User: What surface of the target does this antibody Fv cover? The target is a KTSC domain-containing protein from Bacillaceae.

Target sequence: MQLQAINSSKIEAVGYDNNGMILRLKFKYITCDYYEVPSEVYRNFMAASSKNGYFTKHIKNSYRYCIV

Starting Fv: VH: EVQLVQSGAEVKKPGSSVKVSCKASGGSFYYSEDNWVRQAPGQGLEWMGGILLLLGTINYAQKFQGRVTITADESTSTAYMELSSLRSEDTAVYFCARWEYSEDQHEEIWGQGTMVTVSS VL: QSVLTQPPSASGTPGLRVTISCSGSSSKGRLGGFNWYQHLPGTAPKLLIHSDKKRASGVPDRFSGSKSGTSASLAISGLQSEDEADYYCAAYDIKGNTTVFGGGTKLTVL

This is the structural model for those sequences.
């Protein structure tokens, strides 16, 4: 999965696999895969003015994850 | 070198609650995963739950869901585990354990354990 | 719900090799990263192996871990009397975001 660098205080990069519905978020020392994430959520995350705010409100507690 | 120091032993009555603290002497508290594990007399190790501050996620073993509350205070580098509605079966040594995420390999660090005795 | 099954006891001879098994039963989930712990009563557990086969800092290379499917194995070569202890496997249950310990294996060095 290709990661795209983003401008955020906590999230360094993001990737999305449409076929697997996997959102990958890279933080400073860990990378997390979030499962069963709709593509609309990815698009809204990318469009959000605050990536950290969107993550906290809509992603953090809404999807299963694994540290990879 | 990081050390975890837990609060002292406690004797509790059935039906009460206990709150065990686990203070870290250093390390990256924000990039750390703190886990709580207990061992009752004659029994094996049992995971109770854990917290990862970076993600703000808290996970509990199903057996303890509804009775255990795990919290953390980043400003004091202290994690807490509270177990309510205590019964004699909750008599055990309670450990905190920390895995620190970093570029370099770090040891998983264990507190010294806190004996909690539940008796009438 | 995932369960990790270990033999309740094992024995080995000084200088030889012993293997401790950990069989995972995963009805609806996946098991990730196996850890192995050495535990001497009255002390905190000590991490030996993490991420299936990576030795923790300061752990001698006579300790090794391996994984096959949902099962894991700890091997101890050059067995020494101080290796007499309780050994636990643990794994991450991805579906539940929880950690599961095996029941433990008491190793006797004869």
């Amino acid at each position: 999965m290709q990661l795209q660098a983003i401008n955020s205080s906590k999230i360094e990069a993001v990737g999305y696999d449409n076929n697997g519905m996997i959102l990958r978020l890279k933080f400073k020392y860990i990378t997390c895969d979030y499962y069963e994430v709709p593509s609309e959520v990815y698009r809204n995350f990318m469009a959000a003015s605050s990536k950290n705010g969107y993550f906290t409100k809509h992603i953090k507690n809404s999807y299963r994850y694994c540290i990879v | 070198e990081v050390q975890l120091v837990q609060s002292g032993a406690e004797v509790k009555k059935p039906g009460s609650s206990v709150k065990v603290s686990c203070k870290a002497s250093g390390g990256s508290f924000y990039y750390s995963e703190d886990n709580w594990v207990r061992q009752a007399p004659g029994q094996g190790l049992e995971w109770m739950g854990g917290i990862l501050l970076l993600l703000g996620t808290i996970n509990y073993a199903q057996k303890f869901q509804g009775r255990v509350t795990i919290t953390a205070d980043e400003s004091t580098s202290t994690a807490y585990m509270e177990l309510s509605s205590l019964r004699s079966e909750d008599t055990a040594v309670y450990f905190c354990a920390r895995w620190e995420y970093s570029e370099d390999q770090h040891e998983e660090i264990w507190g010294q354990g806190t004996m909690v005795t539940v008796s009438s | 719900q995932s369960v990790l099954t270990q033999p309740p006891s094992a024995s080995g001879t000084p200088g030889l090799r012993v293997t401790i098994s950990c069989s995972g039963s995963s009805s609806k989930g996946r098991l990730g990263g196996f850890n192995w712990y050495q535990h001497l009563p009255g002390t905190a557990p000590k991490l030996l192996i993490h991420s299936d086969k990576k030795r923790a800092s300061g752990v001698p290379d006579r300790f090794s871990g391996s994984k096959s499917g949902t099962s894991a194995s700890l091997a101890i070569s050059g067995l020494q009397s101080e290796d007499e202890a309780d050994y636990y496997c643990a794994a991450y249950d991805i579906k539940g975001n929880t950690t599961v310990f095996g029941g433990g294996t008491k190793l006797t060095v004869l």

Advisor: The site spans several strands, neighbouring loops and part of a helix, although the starting Fv has no reliable placement there. All structures and outcomes here are computed predictions, untested by experiment. Numbering runs sequentially along each chain, with no antibody scheme. Each mutant builds on the template, meaning the best design so far.

User: Take VH Tyr31 to Ser, Tyr101 to Met and Ser102 to Trp. Is this mutant a tighter or looser binder than the start?

Advisor: Looser, by prediction, so the start remains the template. CDR-H1 loses a ring, while CDR-H3 loses one and gains another. Neither design docks convincingly, so contacts cannot explain the difference.

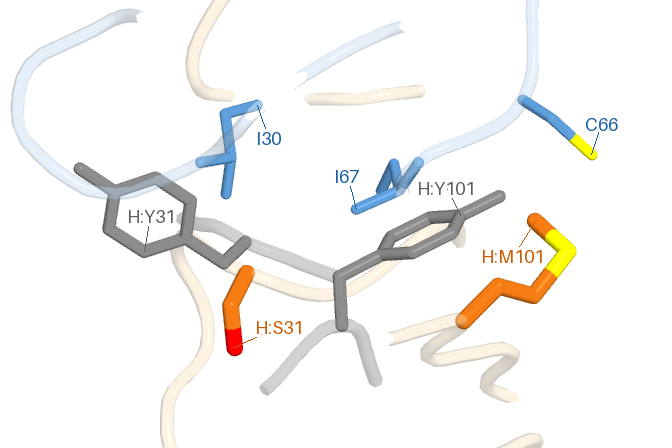
VH Tyr101 to Met and Tyr31 to Ser appear with old side chains gray, new ones orange, and target Ile30, Cys66 and Ile67 blue. These views use one predicted model apiece and draw its polar contacts as dashes; some don't hold up in repeat predictions, and the text doesn't count them.

User: If VH Thr57 to Ile and VL Tyr92 to Trp were the only differences, would binding remain the same?

Advisor: No, predicted binding increases greatly, and this becomes the template. A defined pose emerges, with VH Ile57 in CDR-H2 resting against target Lys60 and Tyr65. VL Trp92 in CDR-L3 lies against target Tyr65 and Cys66 and hydrogen bonds to that tyrosine's backbone. Added nonpolar surface plausibly helps, but the two contributions cannot be separated here.

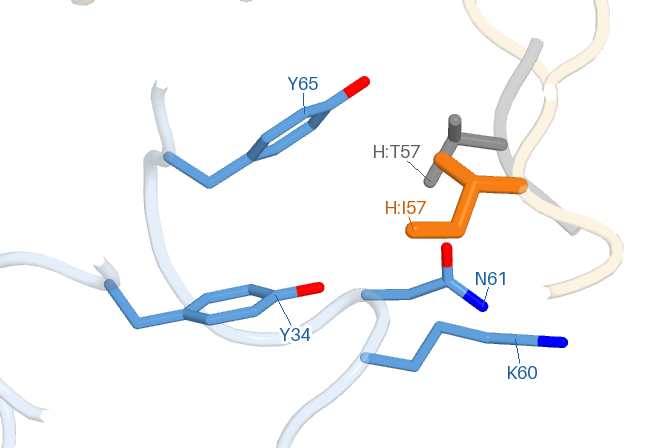
VH Thr57 to Ile is shown with target Tyr34, Lys60, Asn61 and Tyr65.

User: Is a mutant with VH Tyr30 to Arg, Leu55 to Arg and Tyr101 to Phe, plus VL Gly32 to Gln, going to bind worse?

Advisor: Yes, far worse in the prediction, with no dependable pose. In the template, VH Leu55 nestles against target Phe27 and Phe55, an aromatic patch that probably suits a charged arginine poorly. VH Tyr101 meets target Tyr29, Ile30 and Ile67, so its lost hydroxyl could also matter. The other two positions only graze the target.

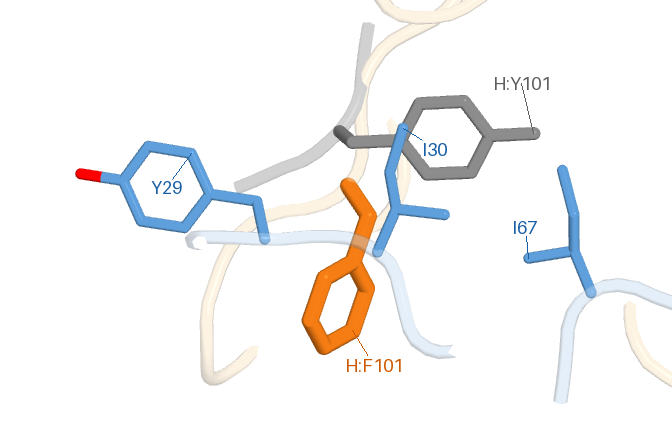
VH Tyr101 to Phe is shown with target Tyr29, Ile30 and Ile67.

User: Is binding tighter or looser with VH Leu52 to Thr, Asn59 to His and Ser102 to Val?

Advisor: Much looser, as modelled, and the placement becomes uncertain. In the template's CDR-H2, VH Asn59 hydrogen bonds to target Tyr65, and VH Leu52 brushes target Ile30 and Ile67. Histidine may break that bond, while threonine offers the isoleucines less nonpolar surface.

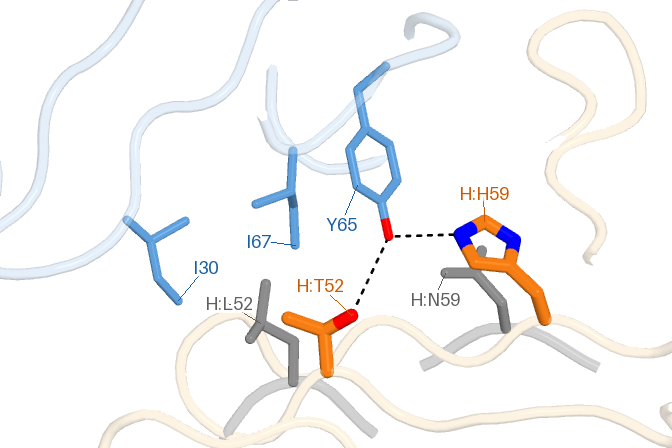
VH Leu52 to Thr and Asn59 to His appear beside target Ile30, Tyr65 and Ile67.

User: Would binding stay the same with VH Glu33 to Pro, VH Leu52 to Val and VL Ile94 to Phe?

Advisor: No, computed binding falls sharply, leaving no trustworthy pose. VL Ile94 sits against target Tyr35 and Cys66 in the template, where a phenyl ring may not fit. Proline could also distort CDR-H1, and valine shortens a side chain that scarcely reaches the target.

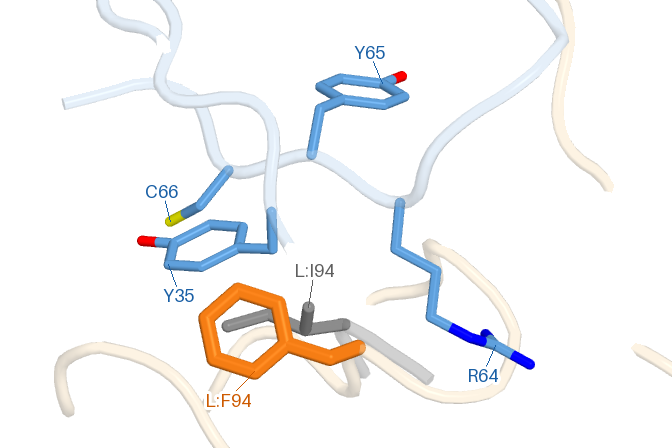
VL Ile94 to Phe is drawn with target Tyr35, Arg64, Tyr65 and Cys66.

User: Is the VL Asn97 to Gln mutant going to bind worse?

Advisor: No, it is predicted to bind better and becomes the template. Both amides lie against target Arg64 and Tyr65 and hydrogen bond to the tyrosine's backbone. The unchanged contacts leave the gain unexplained, though an extra methylene might let this CDR-L3 residue reach more comfortably.

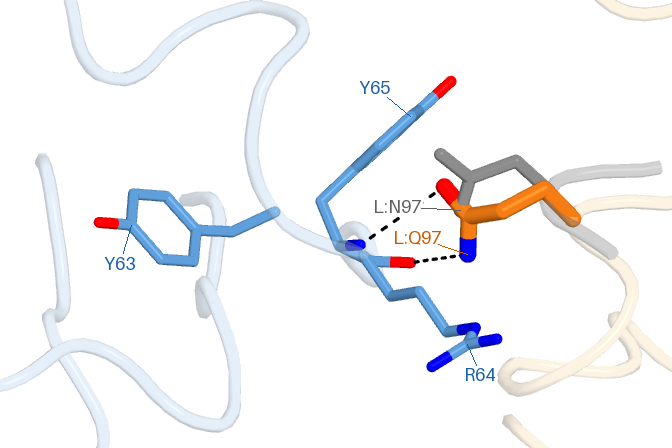
VL Asn97 to Gln is shown with target Tyr63, Arg64 and Tyr65.

User: Does VL Gly32 to His make a tighter or looser binder?

Advisor: Neither; predicted affinity roughly matches the template, which stays. The CDR-L1 glycine only skims target Cys66, whereas histidine presses against it and hydrogen bonds to the backbone of target Ile67. Meanwhile VH Leu54 loses contact with target Ile30, perhaps cancelling the benefit.

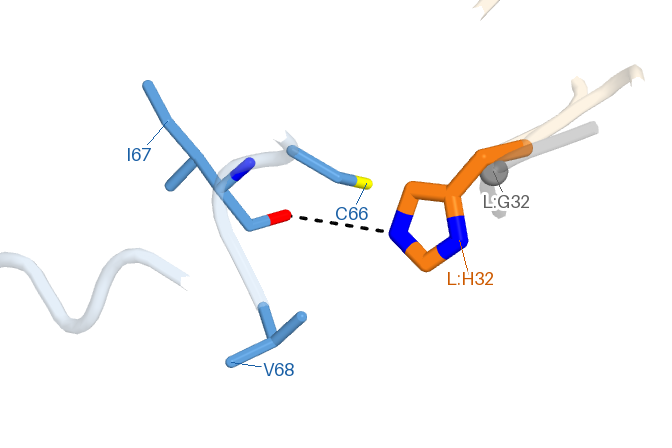
VL Gly32 to His appears beside target Cys66, Ile67 and Val68.

User: If VH Ser102 to Gly were the only difference, would binding remain the same?

Advisor: Yes, it is expected to stay about the same, and the template is kept. Either residue at this CDR-H3 position hardly reaches target Tyr29, so the hydroxyl seems to contribute little.

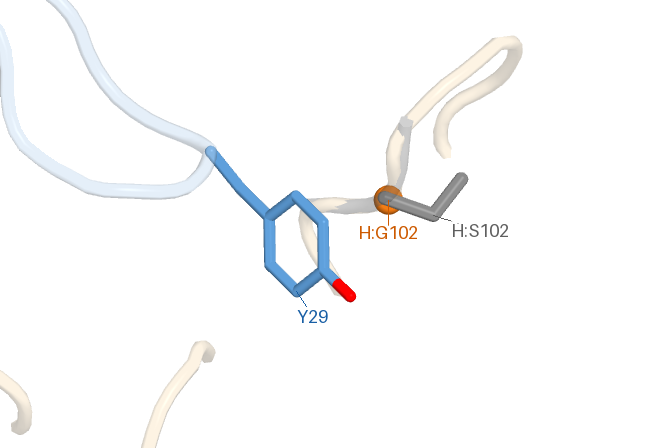
VH Ser102 to Gly is drawn with target Tyr29.

User: Will combining VH Glu33 to Val, Ser102 to Gly and His106 to Pro with VL Gly32 to His make binding worse?

Advisor: No, modelled binding improves, and all four mutations enter the template. VL His32 leans on target Cys66. VH Val33, like the glutamate, only brushes target Ile67, and VH Pro106 gives up a faint contact with target Tyr29. Since VH Gly102 and VL His32 are each neutral alone, the gain may come from the other two mutations or from the combination, perhaps through loop shape.

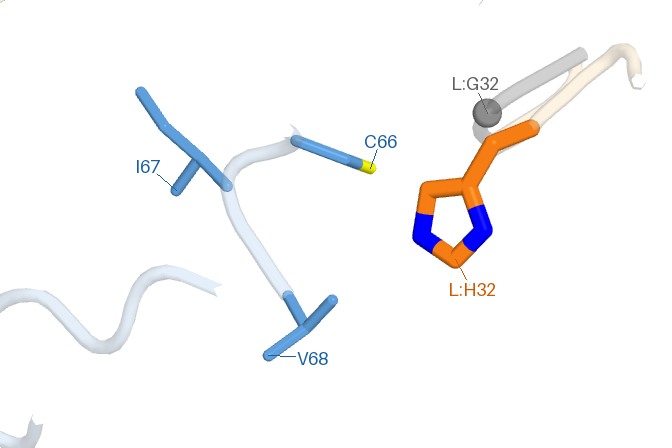
VL Gly32 to His is shown in this mutant with target Cys66, Ile67 and Val68.

User: Is the Fv tighter or looser with VH Tyr31 to Ser, Leu54 to Phe and Glu103 to Asp, plus VL Lys95 to Gly?

Advisor: Looser, by prediction. VH Ser31 keeps target Tyr29 but loses Lys28. VH Phe54 keeps target Phe27, trades Ile30 for Tyr29, and drops a backbone hydrogen bond to Lys10. The shorter VH Asp103 and the unchanged VH Tyr101 both lose target Tyr29. VL Gly95 retains the backbone hydrogen bond to target Arg64, so thinner coverage around target Tyr29 seems the likelier cause.

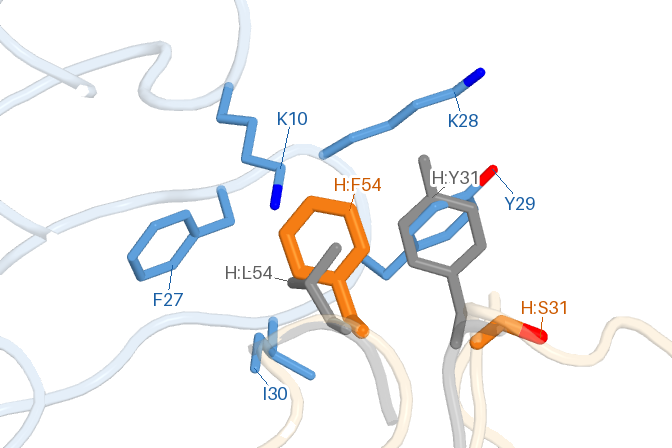
VH Leu54 to Phe and Tyr31 to Ser appear with target Lys10, Phe27, Lys28, Tyr29 and Ile30.

User: With only VH Tyr31 to Val, would binding remain the same?

Advisor: No, it is predicted to decrease. The CDR-H1 tyrosine spans target Lys28 and Tyr29, while valine meets target Tyr29 and Ile30. VH Leu52 also gains target Ile30, without making up the loss. The ring's longer reach along this target loop probably matters.

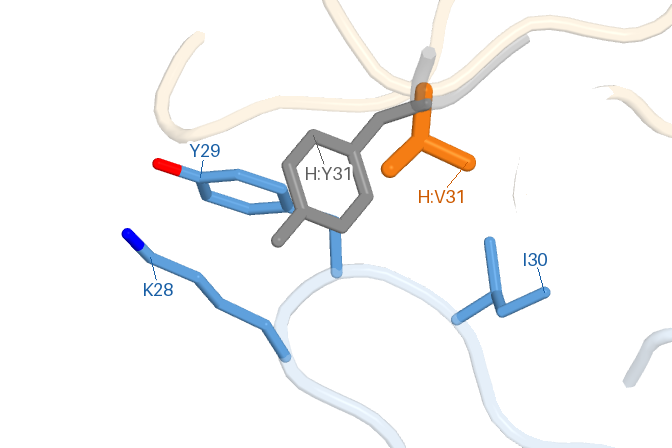
VH Tyr31 to Val is shown with target Lys28, Tyr29 and Ile30.

User: Is a mutant with VH Asp34 to Phe, Leu53 to Ala and Ile57 to Thr, plus VL Lys53 to Asn, going to bind worse?

Advisor: No, about equally in the prediction, so the template stands. VH Thr57 keeps target Tyr65 but loses Lys60, while VH Tyr31 picks up target Ile30. The other mutated positions make no lasting contact. Tolerance of threonine hints that VL Trp92 matters more in the earlier pair, though compensation here is possible.

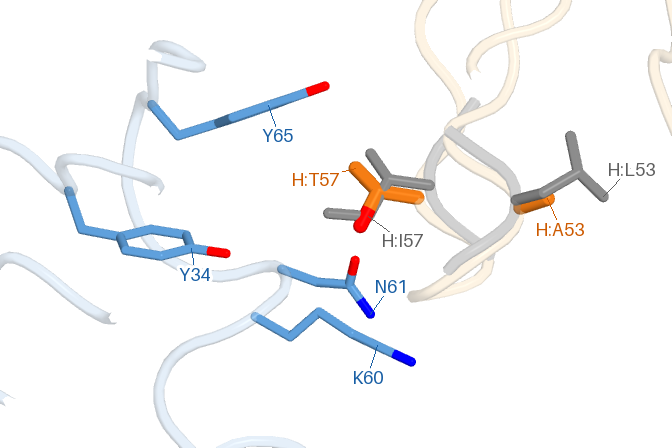
VH Ile57 to Thr and Leu53 to Ala appear with target Tyr34, Lys60, Asn61 and Tyr65.

User: What about VH Tyr30 to Trp, Ile57 to Val and Tyr101 to Ile, with VL Gln97 to Val: tighter or looser?

Advisor: Far looser, as computed, and without a settled pose. VH Ile101 lacks the ring that covers target Tyr29, Ile30 and Ile67, and VL Val97 has no amide to offer the backbone of target Tyr65. Either loss could hurt, but neither is isolated.

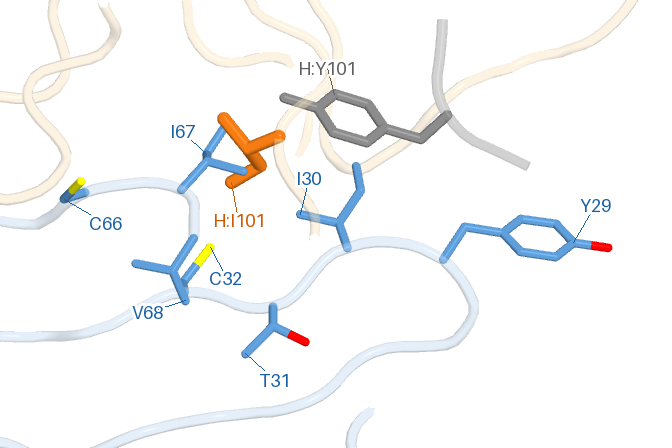
VH Tyr101 to Ile is drawn with target residues including Tyr29, Ile30, Cys32 and Ile67.

User: Would binding be unchanged by VH Tyr30 to Lys, Leu52 to Phe and Trp99 to Ile?

Advisor: No, predicted binding increases, and all three are carried forward. VH Leu52 rests only on target Ile67, whereas phenylalanine reaches target Ile30, Cys32, Tyr65 and Ile67. Target Ile30 also gains VH Tyr31 and loses VH Leu54. Neither VH Lys30 nor VH Ile99 holds a steady contact, so filling that hydrophobic patch is the likeliest explanation, though unproven.

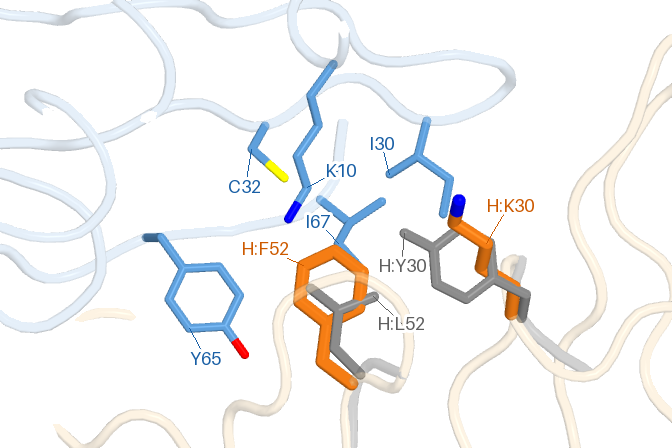
VH Leu52 to Phe and Tyr30 to Lys appear with target Lys10, Ile30, Cys32, Tyr65 and Ile67.

User: Will VH Leu54 to Lys, Tyr101 to Leu, Gly102 to Tyr and Glu103 to Arg make binding worse?

Advisor: Yes, far worse by prediction, with no reliable docking. Lysine puts a charge where VH Leu54 meets target Phe27. In CDR-H3, VH Tyr101 and Glu103 both lie against target Tyr29, and removing the ring, reversing the charge and adding bulk between them may disrupt that fit.

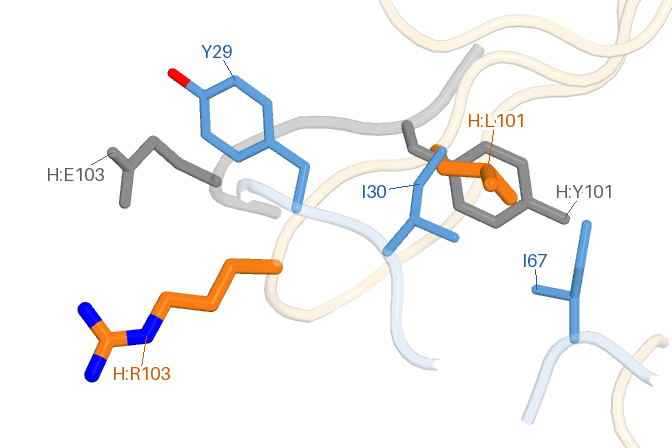
VH Tyr101 to Leu and Glu103 to Arg appear with target Tyr29, Ile30 and Ile67.

User: Which design is best overall?

Advisor: The last template, predicted to bind far better than the start. It carries VH Lys30, Val33, Phe52, Ile57, Ile99, Gly102 and Pro106, with VL His32, Trp92 and Gln97.

Final Fv: VH: EVQLVQSGAEVKKPGSSVKVSCKASGGSFKYSVDNWVRQAPGQGLEWMGGIFLLLGIINYAQKFQGRVTITADESTSTAYMELSSLRSEDTAVYFCARIEYGEDQPEEIWGQGTMVTVSS VL: QSVLTQPPSASGTPGLRVTISCSGSSSKGRLHGFNWYQHLPGTAPKLLIHSDKKRASGVPDRFSGSKSGTSASLAISGLQSEDEADYYCAAWDIKGQTTVFGGGTKLTVL

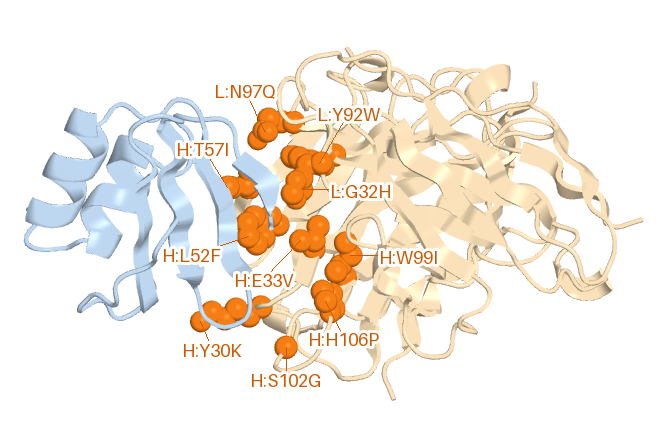
The whole complex shows the target pale blue, the Fv pale orange, and side chains that differ from the start as orange spheres.

User: What does this target want from a binder?

Advisor: The predictions favor aromatic and nonpolar cover over its strands: VH Phe52 among target Ile30, Cys32, Tyr65 and Ile67, with VL Trp92 and Ile94 around target Cys66. They also favor hydrogen bonds to target Tyr65, from VH Asn59 and, at its backbone, VL Trp92 and Gln97. Around target Phe27 and Tyr29, they prefer leucines at VH 54 and 55 and tyrosines at VH 31 and 101.

They disfavor shrinking VH 31 or 52, putting positive charges at VH 54 or 55, and replacing VH Tyr101. Of these warnings, only the one for VH 31 rests on a single mutation; the others are inferred from combined changes.